# Substitutions in a nanobody against a Nocardia LtfC/p132/Gp6 beta-sandwich protein

The target is the LtfC/p132/Gp6 beta-sandwich domain-containing protein from Nocardia.

Target sequence, possibly a single domain: MAIGRAPIREKLILTLEADFVHTIRLPTNRTFPSGTTIVLRFYPPGKTNTTQSIGQFSATVYPDRAEWKVESTQIDAIPDRAHYRIYVAYPEVPPLDHCWFVGDVSRQQ

Starting nanobody sequence, numbered sequentially like the target: QLQLVESGGGLVQAGGSMRLSCAASRNIAELDMGWHRQAPGKQRELVAKILTDKTYYADSVKGRFTISRDNTKNTVYLQMNSLKVEDTAVYYCAAFDFGEEESYWGQGTQVTVSS

This is the structural model for those sequences.
Amino acid sequence: MAIGRAPIREKLILTLEADFVHTIRLPTNRTFPSGTTIVLRFYPPGKTNTTQSIGQFSATVYPDRAEWKVESTQIDAIPDRAHYRIYVAYPEVPPLDHCWFVGDVSRQQ
Amino acid sequence: QLQLVESGGGLVQAGGSMRLSCAASRNIAELDMGWHRQAPGKQRELVAKILTDKTYYADSVKGRFTISRDNTKNTVYLQMNSLKVEDTAVYYCAAFDFGEEESYWGQGTQVTVSS
Repeated sequence: MAIGRAPIREKLILTLEADFVHTIRLPTNRTFPSGTTIVLRFYPPGKTNTTQSIGQFSATVYPDRAEWKVESTQIDAIPDRAHYRIYVAYPEVPPLDHCWFVGDVSRQQ
Repeated sequence: QLQLVESGGGLVQAGGSMRLSCAASRNIAELDMGWHRQAPGKQRELVAKILTDKTYYADSVKGRFTISRDNTKNTVYLQMNSLKVEDTAVYYCAAFDFGEEESYWGQGTQVTVSS
């Protein structure tokens, strides 16, 4: 697709009984505009479409980074091989959420 | 297809309060929703967003406006307190559908704040 940018494909690692703590950091000379929202969405294993999520977790967004701190009691429900996407929405008109990351969950323990 | 219908607008005195509602035609749990406004002669601007349990407010409305949602009623609200004449605008409900990756707007509702 020549219109949009392709998302980065990365494996997302979850560990049973551990909180999910993750940071997306921007390069030194870039910032998130005020009002940017970033959400991590999970989908059932064996499906690649985005029709129905099985979990959604918003990041805390700072000018230079986005951070997740999701307690294990919430994240433990996400199964191995779930699909995920991370969407970034700038404070723009019309509202448009850009998919930055896609991949599968790997439960390491 | 998603339909968004705003209601609750009207005339209000400066310092007053007003609550806007946006009814969606289907489940809002899979939508990124917010309120925008457009004053005469100005570009449409984001006022507030709600995504899961996170909210955003434009600096001009922080502390005065509150966005909330009721998933059982498929409705998003904007509570506007301490209204100022400069809050006068057409207020639009907007949504991004994660499944279709498309944006939708409501028809808008007029809010007029008189001094």

All structures and binding effects here are model predictions, and experiments might show otherwise.

## 1. Y56N+S103P

In the starting design, the first template, binder Tyr56 rests on target Gly35, and binder Ser103 hydrogen-bonds to the target's Pro95 backbone. Replacing both is computed to be strongly unfavorable. No reliable binding pose emerges. Losing the aromatic ring or constraining CDR3 with proline could be responsible.

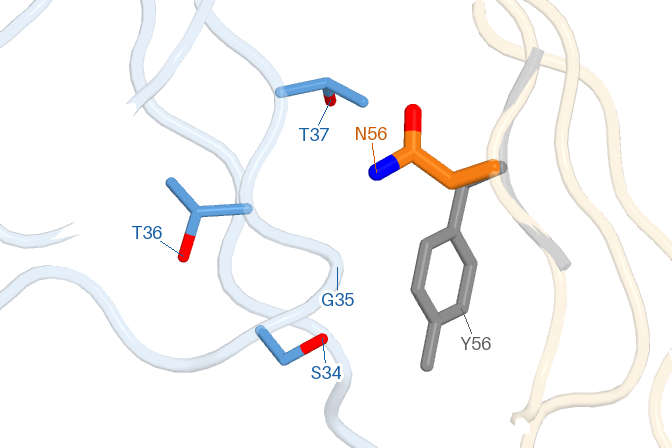
Y56N overlaid on the template pose near target Ser34 and Gly35, with the old side chain gray, the new one orange and target residues blue. Here and below, any dashes link polar atoms that lie close in one sampled model; the text follows the consensus of the predictions, so the two can differ.

## 2. F98D+E101Q

Binder Phe98 lies against target Val39, Arg41, Tyr87 and Asp97, while binder Glu101 forms a salt bridge with target Arg85 and a hydrogen bond with Tyr87. By the model, this candidate is far less likely to bind. Its placement is uncertain, perhaps because aspartate cannot cover the largely nonpolar patch beneath the ring.

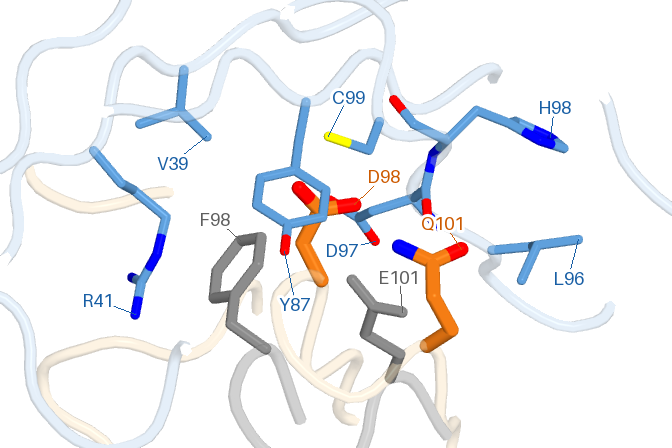
F98D+E101Q overlaid on the template pose near target Val39, Arg41 and Tyr87.

## 3. D32L+T52D

Binder Asp32 sits against the like-charged target Asp97, and binder Thr52 only grazes target Gln56. The pair is computed to be favorable, and the candidate becomes the template.

Leu32 lightly touches target Thr37 and Ala89. Asp52 hydrogen-bonds to target Gln56 and to both the side chain and backbone of Ser58. Relief of charge repulsion and new bonds to this strand may both contribute.

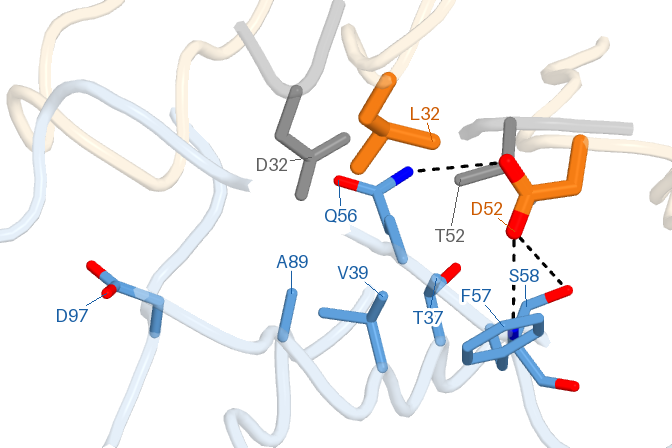
D32L+T52D beside target Thr37, Gln56, Ser58 and Asp97.

## 4. L32E+F98Y

Binder Leu32 brushes target Thr37 and Ala89, and binder Phe98 covers target Val39, Arg41, Tyr87 and Ala89. Modelled binding becomes much less likely, with no dependable pose. Glutamate may restore the repulsion with target Asp97, and the tyrosine hydroxyl may be hard to bury.

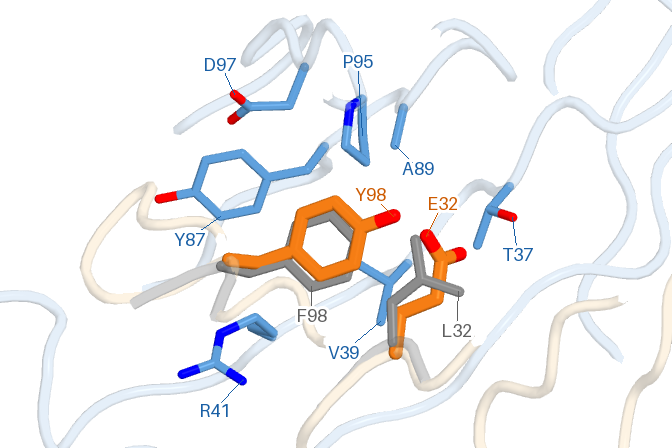
L32E+F98Y overlaid on the template pose near target Val39, Ala89 and Asp97.

## 5. L32W+D52H

These substitutions replace binder Leu32, near target Thr37 and Ala89, and binder Asp52, bonded to target Gln56 and Ser58. The computed effect is highly unfavorable. The nanobody cannot be placed with confidence. Tryptophan may be too bulky, and histidine may not reproduce the carboxylate's hydrogen bonds.

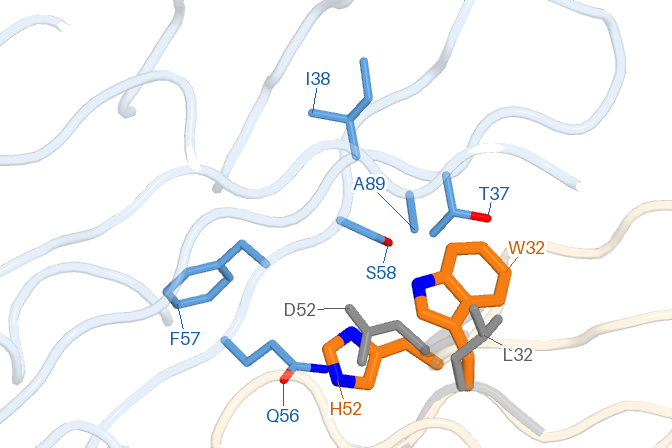
L32W+D52H overlaid on the template pose near target Thr37, Gln56 and Ser58.

## 6. D53N+F98E

Binder Asp53 has no lasting target contact, whereas binder Phe98 covers the target patch around Val39 and Tyr87. The model rates this candidate far less likely to bind.

Asn53 remains unengaged. Glu98 reaches the same patch and hydrogen-bonds to target Thr37, but its charge lies close to target Asp97. Repulsion and the cost of burying a carboxylate probably outweigh the new bond.

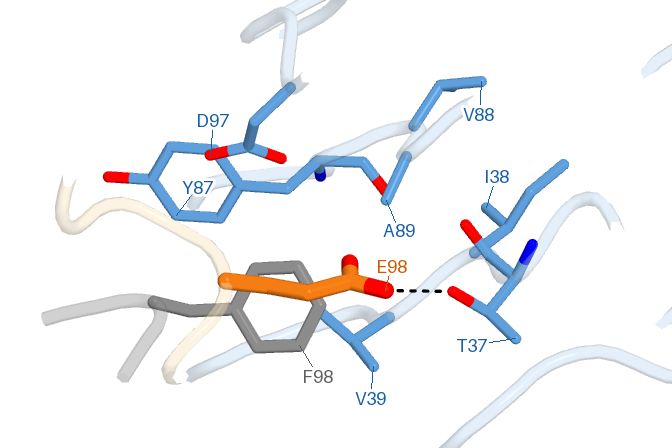
F98E among target Thr37, Val39, Tyr87 and Asp97.

## 7. L51D+D52T

Binder Leu51 contacts target Thr37, Val39 and Ser58, and its neighbor Asp52 bonds to target Gln56 and Ser58. This pair is computed to be unfavorable.

Asp51 gains a hydrogen bond to target Ser58 but leaves Val39, and Thr52 only skims the strand. Shifting the carboxylate by one position apparently fails to rebuild the network.

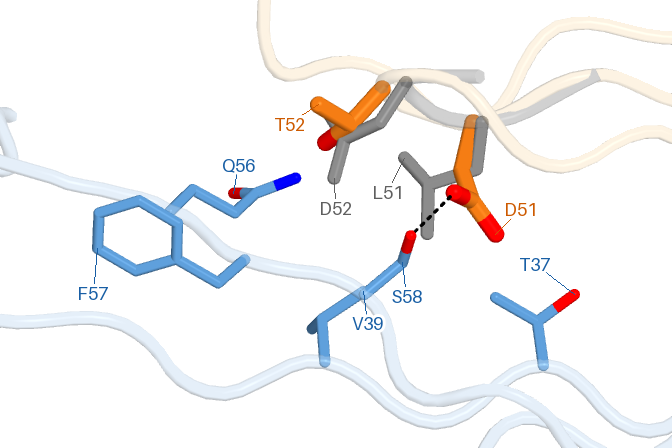
L51D+D52T beside target Val39, Gln56 and Ser58.

## 8. G99S+S103D

Binder Gly99 bonds through its backbone to target Thr50, and binder Ser103 now only grazes target Pro94 and Pro95. Binding is less likely, by the model.

Ser99 meets target Thr51 instead, and Asp103 keeps only a faint contact with target Pro94. The lost backbone bond and a charge beside nonpolar prolines are both plausible costs.

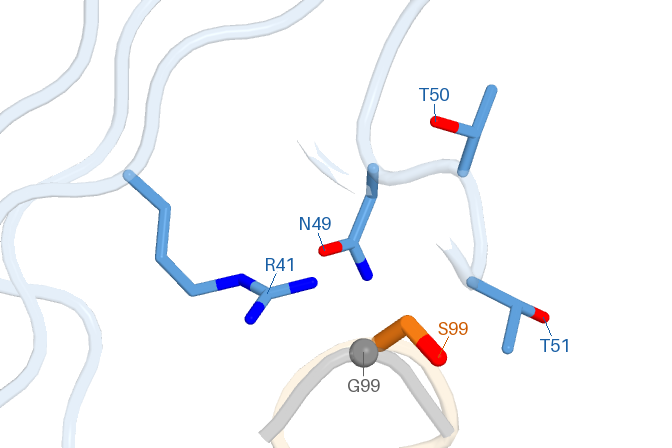
G99S near target Thr50 and Thr51.

## 9. E30L+L51V

Binder Glu30 forms a salt bridge with target Arg41 and hydrogen bonds with Ser53 and Gln56. Binder Leu51 touches target Thr37, Val39 and Ser58. The substitutions are computed to be favorable and are carried into the template.

Leu30 bonds through its backbone to target Arg41 and Gln56, while Val51 keeps only target Thr37. The binder's Asp97 now pairs with target Arg41, and binder Gly99 switches its backbone bond from target Thr50 to target Asp97. The replacement salt bridge may explain why Glu30 is dispensable.

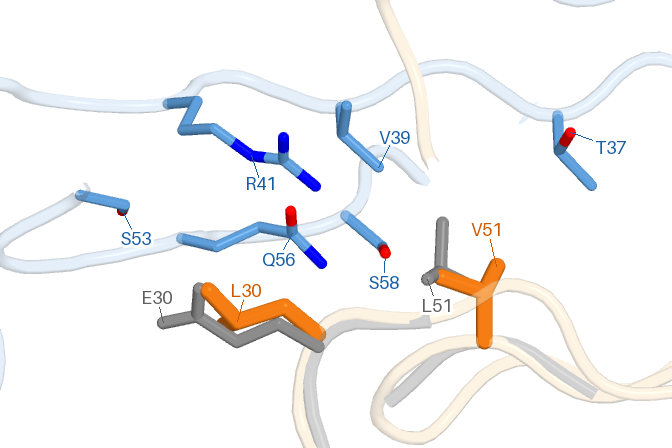
E30L+L51V beside target Thr37, Arg41 and Gln56.

## 10. L32I+K54I

Binder Leu32 lightly touches target Thr37 and Pro95, and binder Lys54 rests on target Thr60. The model finds this candidate less likely to bind.

Ile32 grazes target Thr37 and Ala89, and Ile54 shifts to target Ser58. These hydroxyl-bearing strand residues may suit lysine better, though the contacts give no clear explanation.

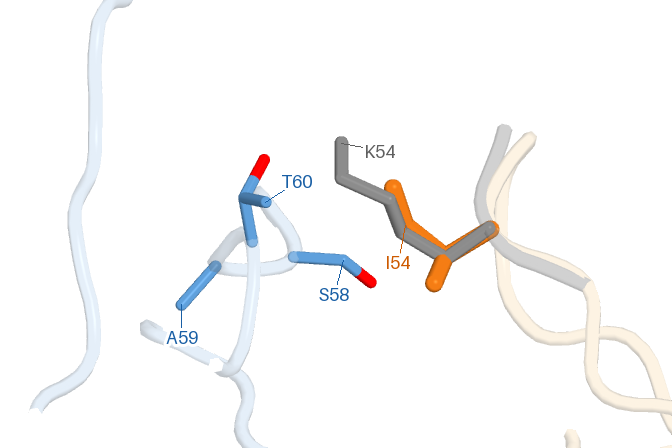
K54I beside target Ser58, Ala59 and Thr60.

## 11. L30F+L32P

Binder Leu30 makes backbone bonds to target Arg41 and Gln56, with binder Leu32 just reaching target Thr37 and Pro95. Changing both is computed to be very unfavorable, and the pose is uncertain. Proline may distort CDR1, or phenylalanine may crowd those bonds.

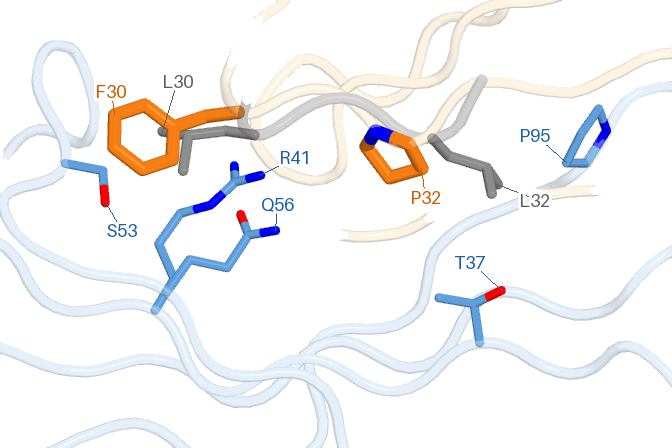
L30F+L32P near target Thr37, Arg41 and Gln56.

## 12. L32F+F98Y

Binder Leu32 borders target Thr37 and Pro95. Binder Phe98 covers target Val39, Tyr87 and Ala89, with a backbone bond to Arg41. By the model, binding is much less likely, and no trustworthy pose results. Both candidates containing F98Y fare alike, but each also alters position 32, so the hydroxyl cannot be blamed alone.

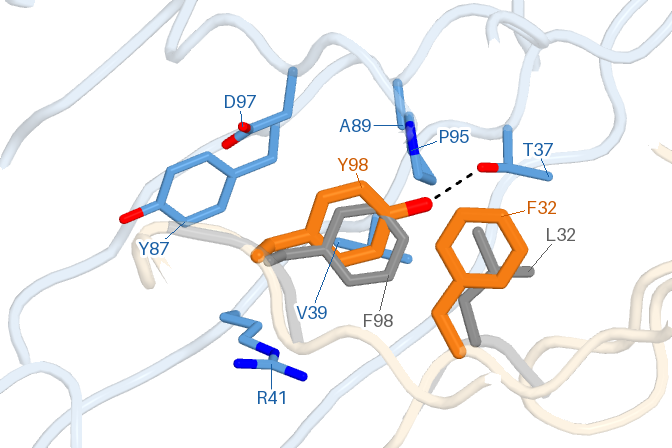
L32F+F98Y near target Thr37, Val39 and Tyr87.

## 13. K49S+D53H

Binder Lys49 lies against target Gly35 and bonds to its backbone, while binder Asp53 has no stable partner on the target. The computed outcome is strongly unfavorable, without a reliable pose. Serine is probably too short to replace the lysine's bond, although His53 could also matter.

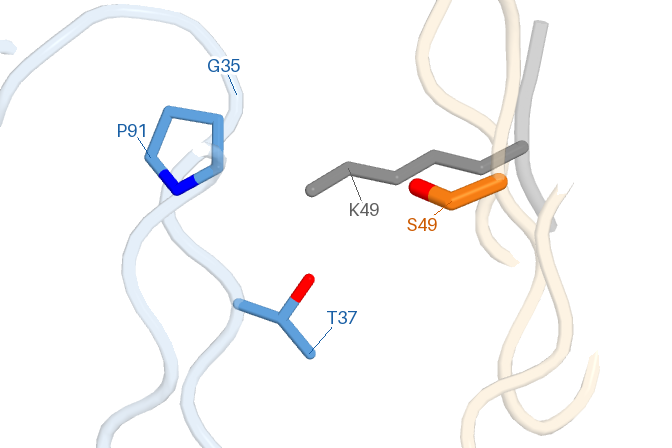
K49S near target Gly35, Thr37 and Pro91.

## 14. K54L+Y56Q

Binder Lys54 contacts target Thr60, and binder Tyr56 spans target Ser34 and Gly35. This combination is computed to be unfavorable.

Leu54 moves to target Ser58, as isoleucine does, and Gln56 retains only target Gly35. A flat ring may cover this small-residue loop better than a flexible amide.

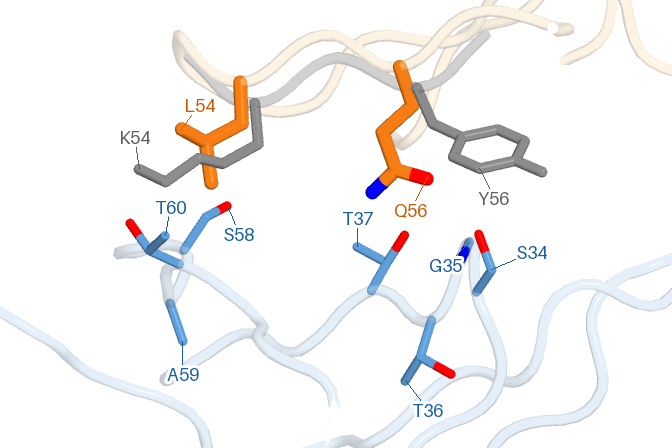
K54L+Y56Q beside target Ser34, Gly35, Ser58 and Thr60.

## 15. F96I+E102R

Binder Phe96 sits on target Pro95 and Asp97, while binder Glu102 makes no persistent target contact. The candidate is more likely to bind, by the model, and becomes the template.

Ile96 contacts target Pro95, Leu96 and Asp97, and Arg102 brushes the latter two. Binder framework residues His36 and Arg44 gain contacts with target Pro95 and Val93, respectively. Isoleucine may let this loop settle closer, while the charge reversal may complement target Asp97.

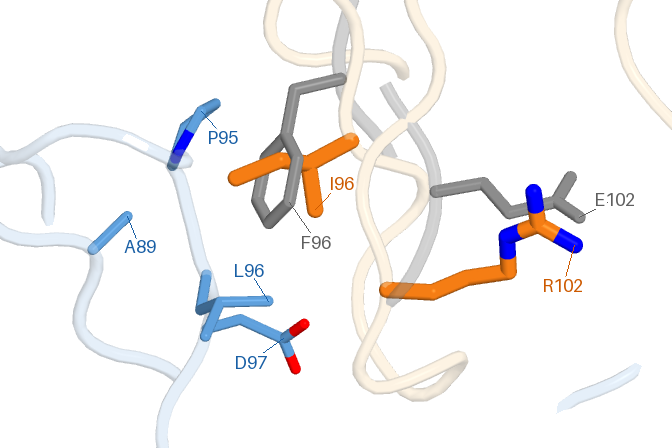
F96I+E102R beside target Pro95, Leu96 and Asp97.

## 16. R102I+S103L

Binder Arg102 skims target Leu96 and Asp97, and binder Ser103 rests on target Pro95. Their replacement is computed to be highly unfavorable.

Ile102 has no steady contact. Leu103 reaches target Pro94 and Pro95, but binder His36 loses target Pro95 and binder Ile96 loses target Asp97. Leucine may displace the loop, and removing the positive charge may add to the cost.

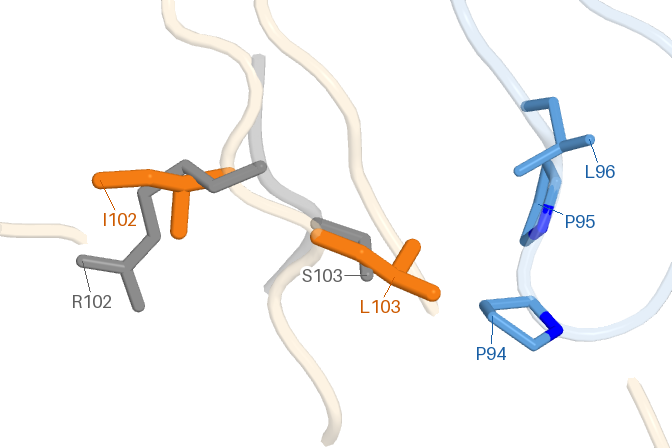
R102I+S103L near target Pro94, Pro95 and Leu96.

## 17. D52K+S103R

Binder Asp52 hydrogen-bonds to target Gln56 and Ser58, and binder Ser103 touches target Pro95. The model makes this candidate far less likely to bind.

Lys52 bonds only to the backbone of target Gln56, while Arg103 still contacts target Pro95. Loss of the aspartate's network is a likely cause, though arginine's bulk may contribute.

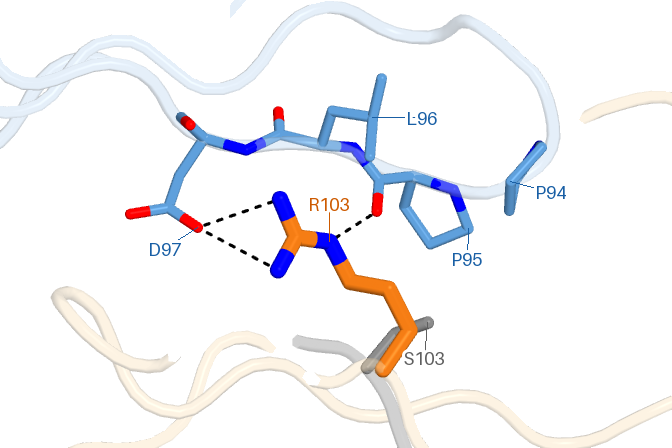
S103R beside target Pro94, Pro95 and Asp97.

## Final design and target preferences

The best design is candidate 15, carrying E30L+D32L+L51V+T52D+F96I+E102R. By the model, it is far more likely to bind than the starting nanobody, and its interface is predicted with confidence.

Final sequence: QLQLVESGGGLVQAGGSMRLSCAASRNIALLLMGWHRQAPGKQRELVAKIVDDKTYYADSVKGRFTISRDNTKNTVYLQMNSLKVEDTAVYYCAAIDFGEERSYWGQGTQVTVSS

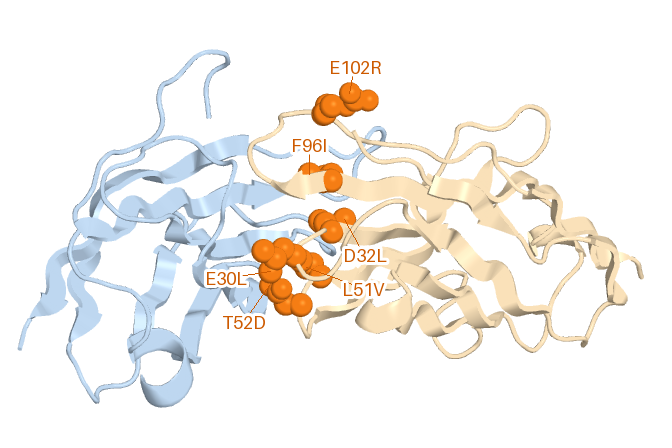
The final complex, with the target pale blue, the binder pale orange and side chains that differ from the start as orange spheres.

Because substitutions come in pairs, preferences at single positions are inferences. On the target's strands, the predictions favor binder Phe98 over Val39 and Tyr87, a carboxylate at binder position 52 for Gln56 and Ser58, and binder Asp97 opposite Arg41. Modest aliphatic side chains suit binder positions 30, 32 and 51. The long binder Lys49 and aromatic Tyr56 hold the loop around target Gly35, with binder Lys54 on target Thr60.

Along the target loop from Val93 to Asp97, the predictions favor packing by binder His36, Ile96 and Trp105, a small serine at 103 and possibly a positive charge at 102. They disfavor acidic residues at binder positions 32 and 98, near target Asp97. Candidates also fare worse in the model when they put an aromatic residue or proline at binder position 32, put an aliphatic residue at 54, or replace Asp52, Phe98 or Ser103.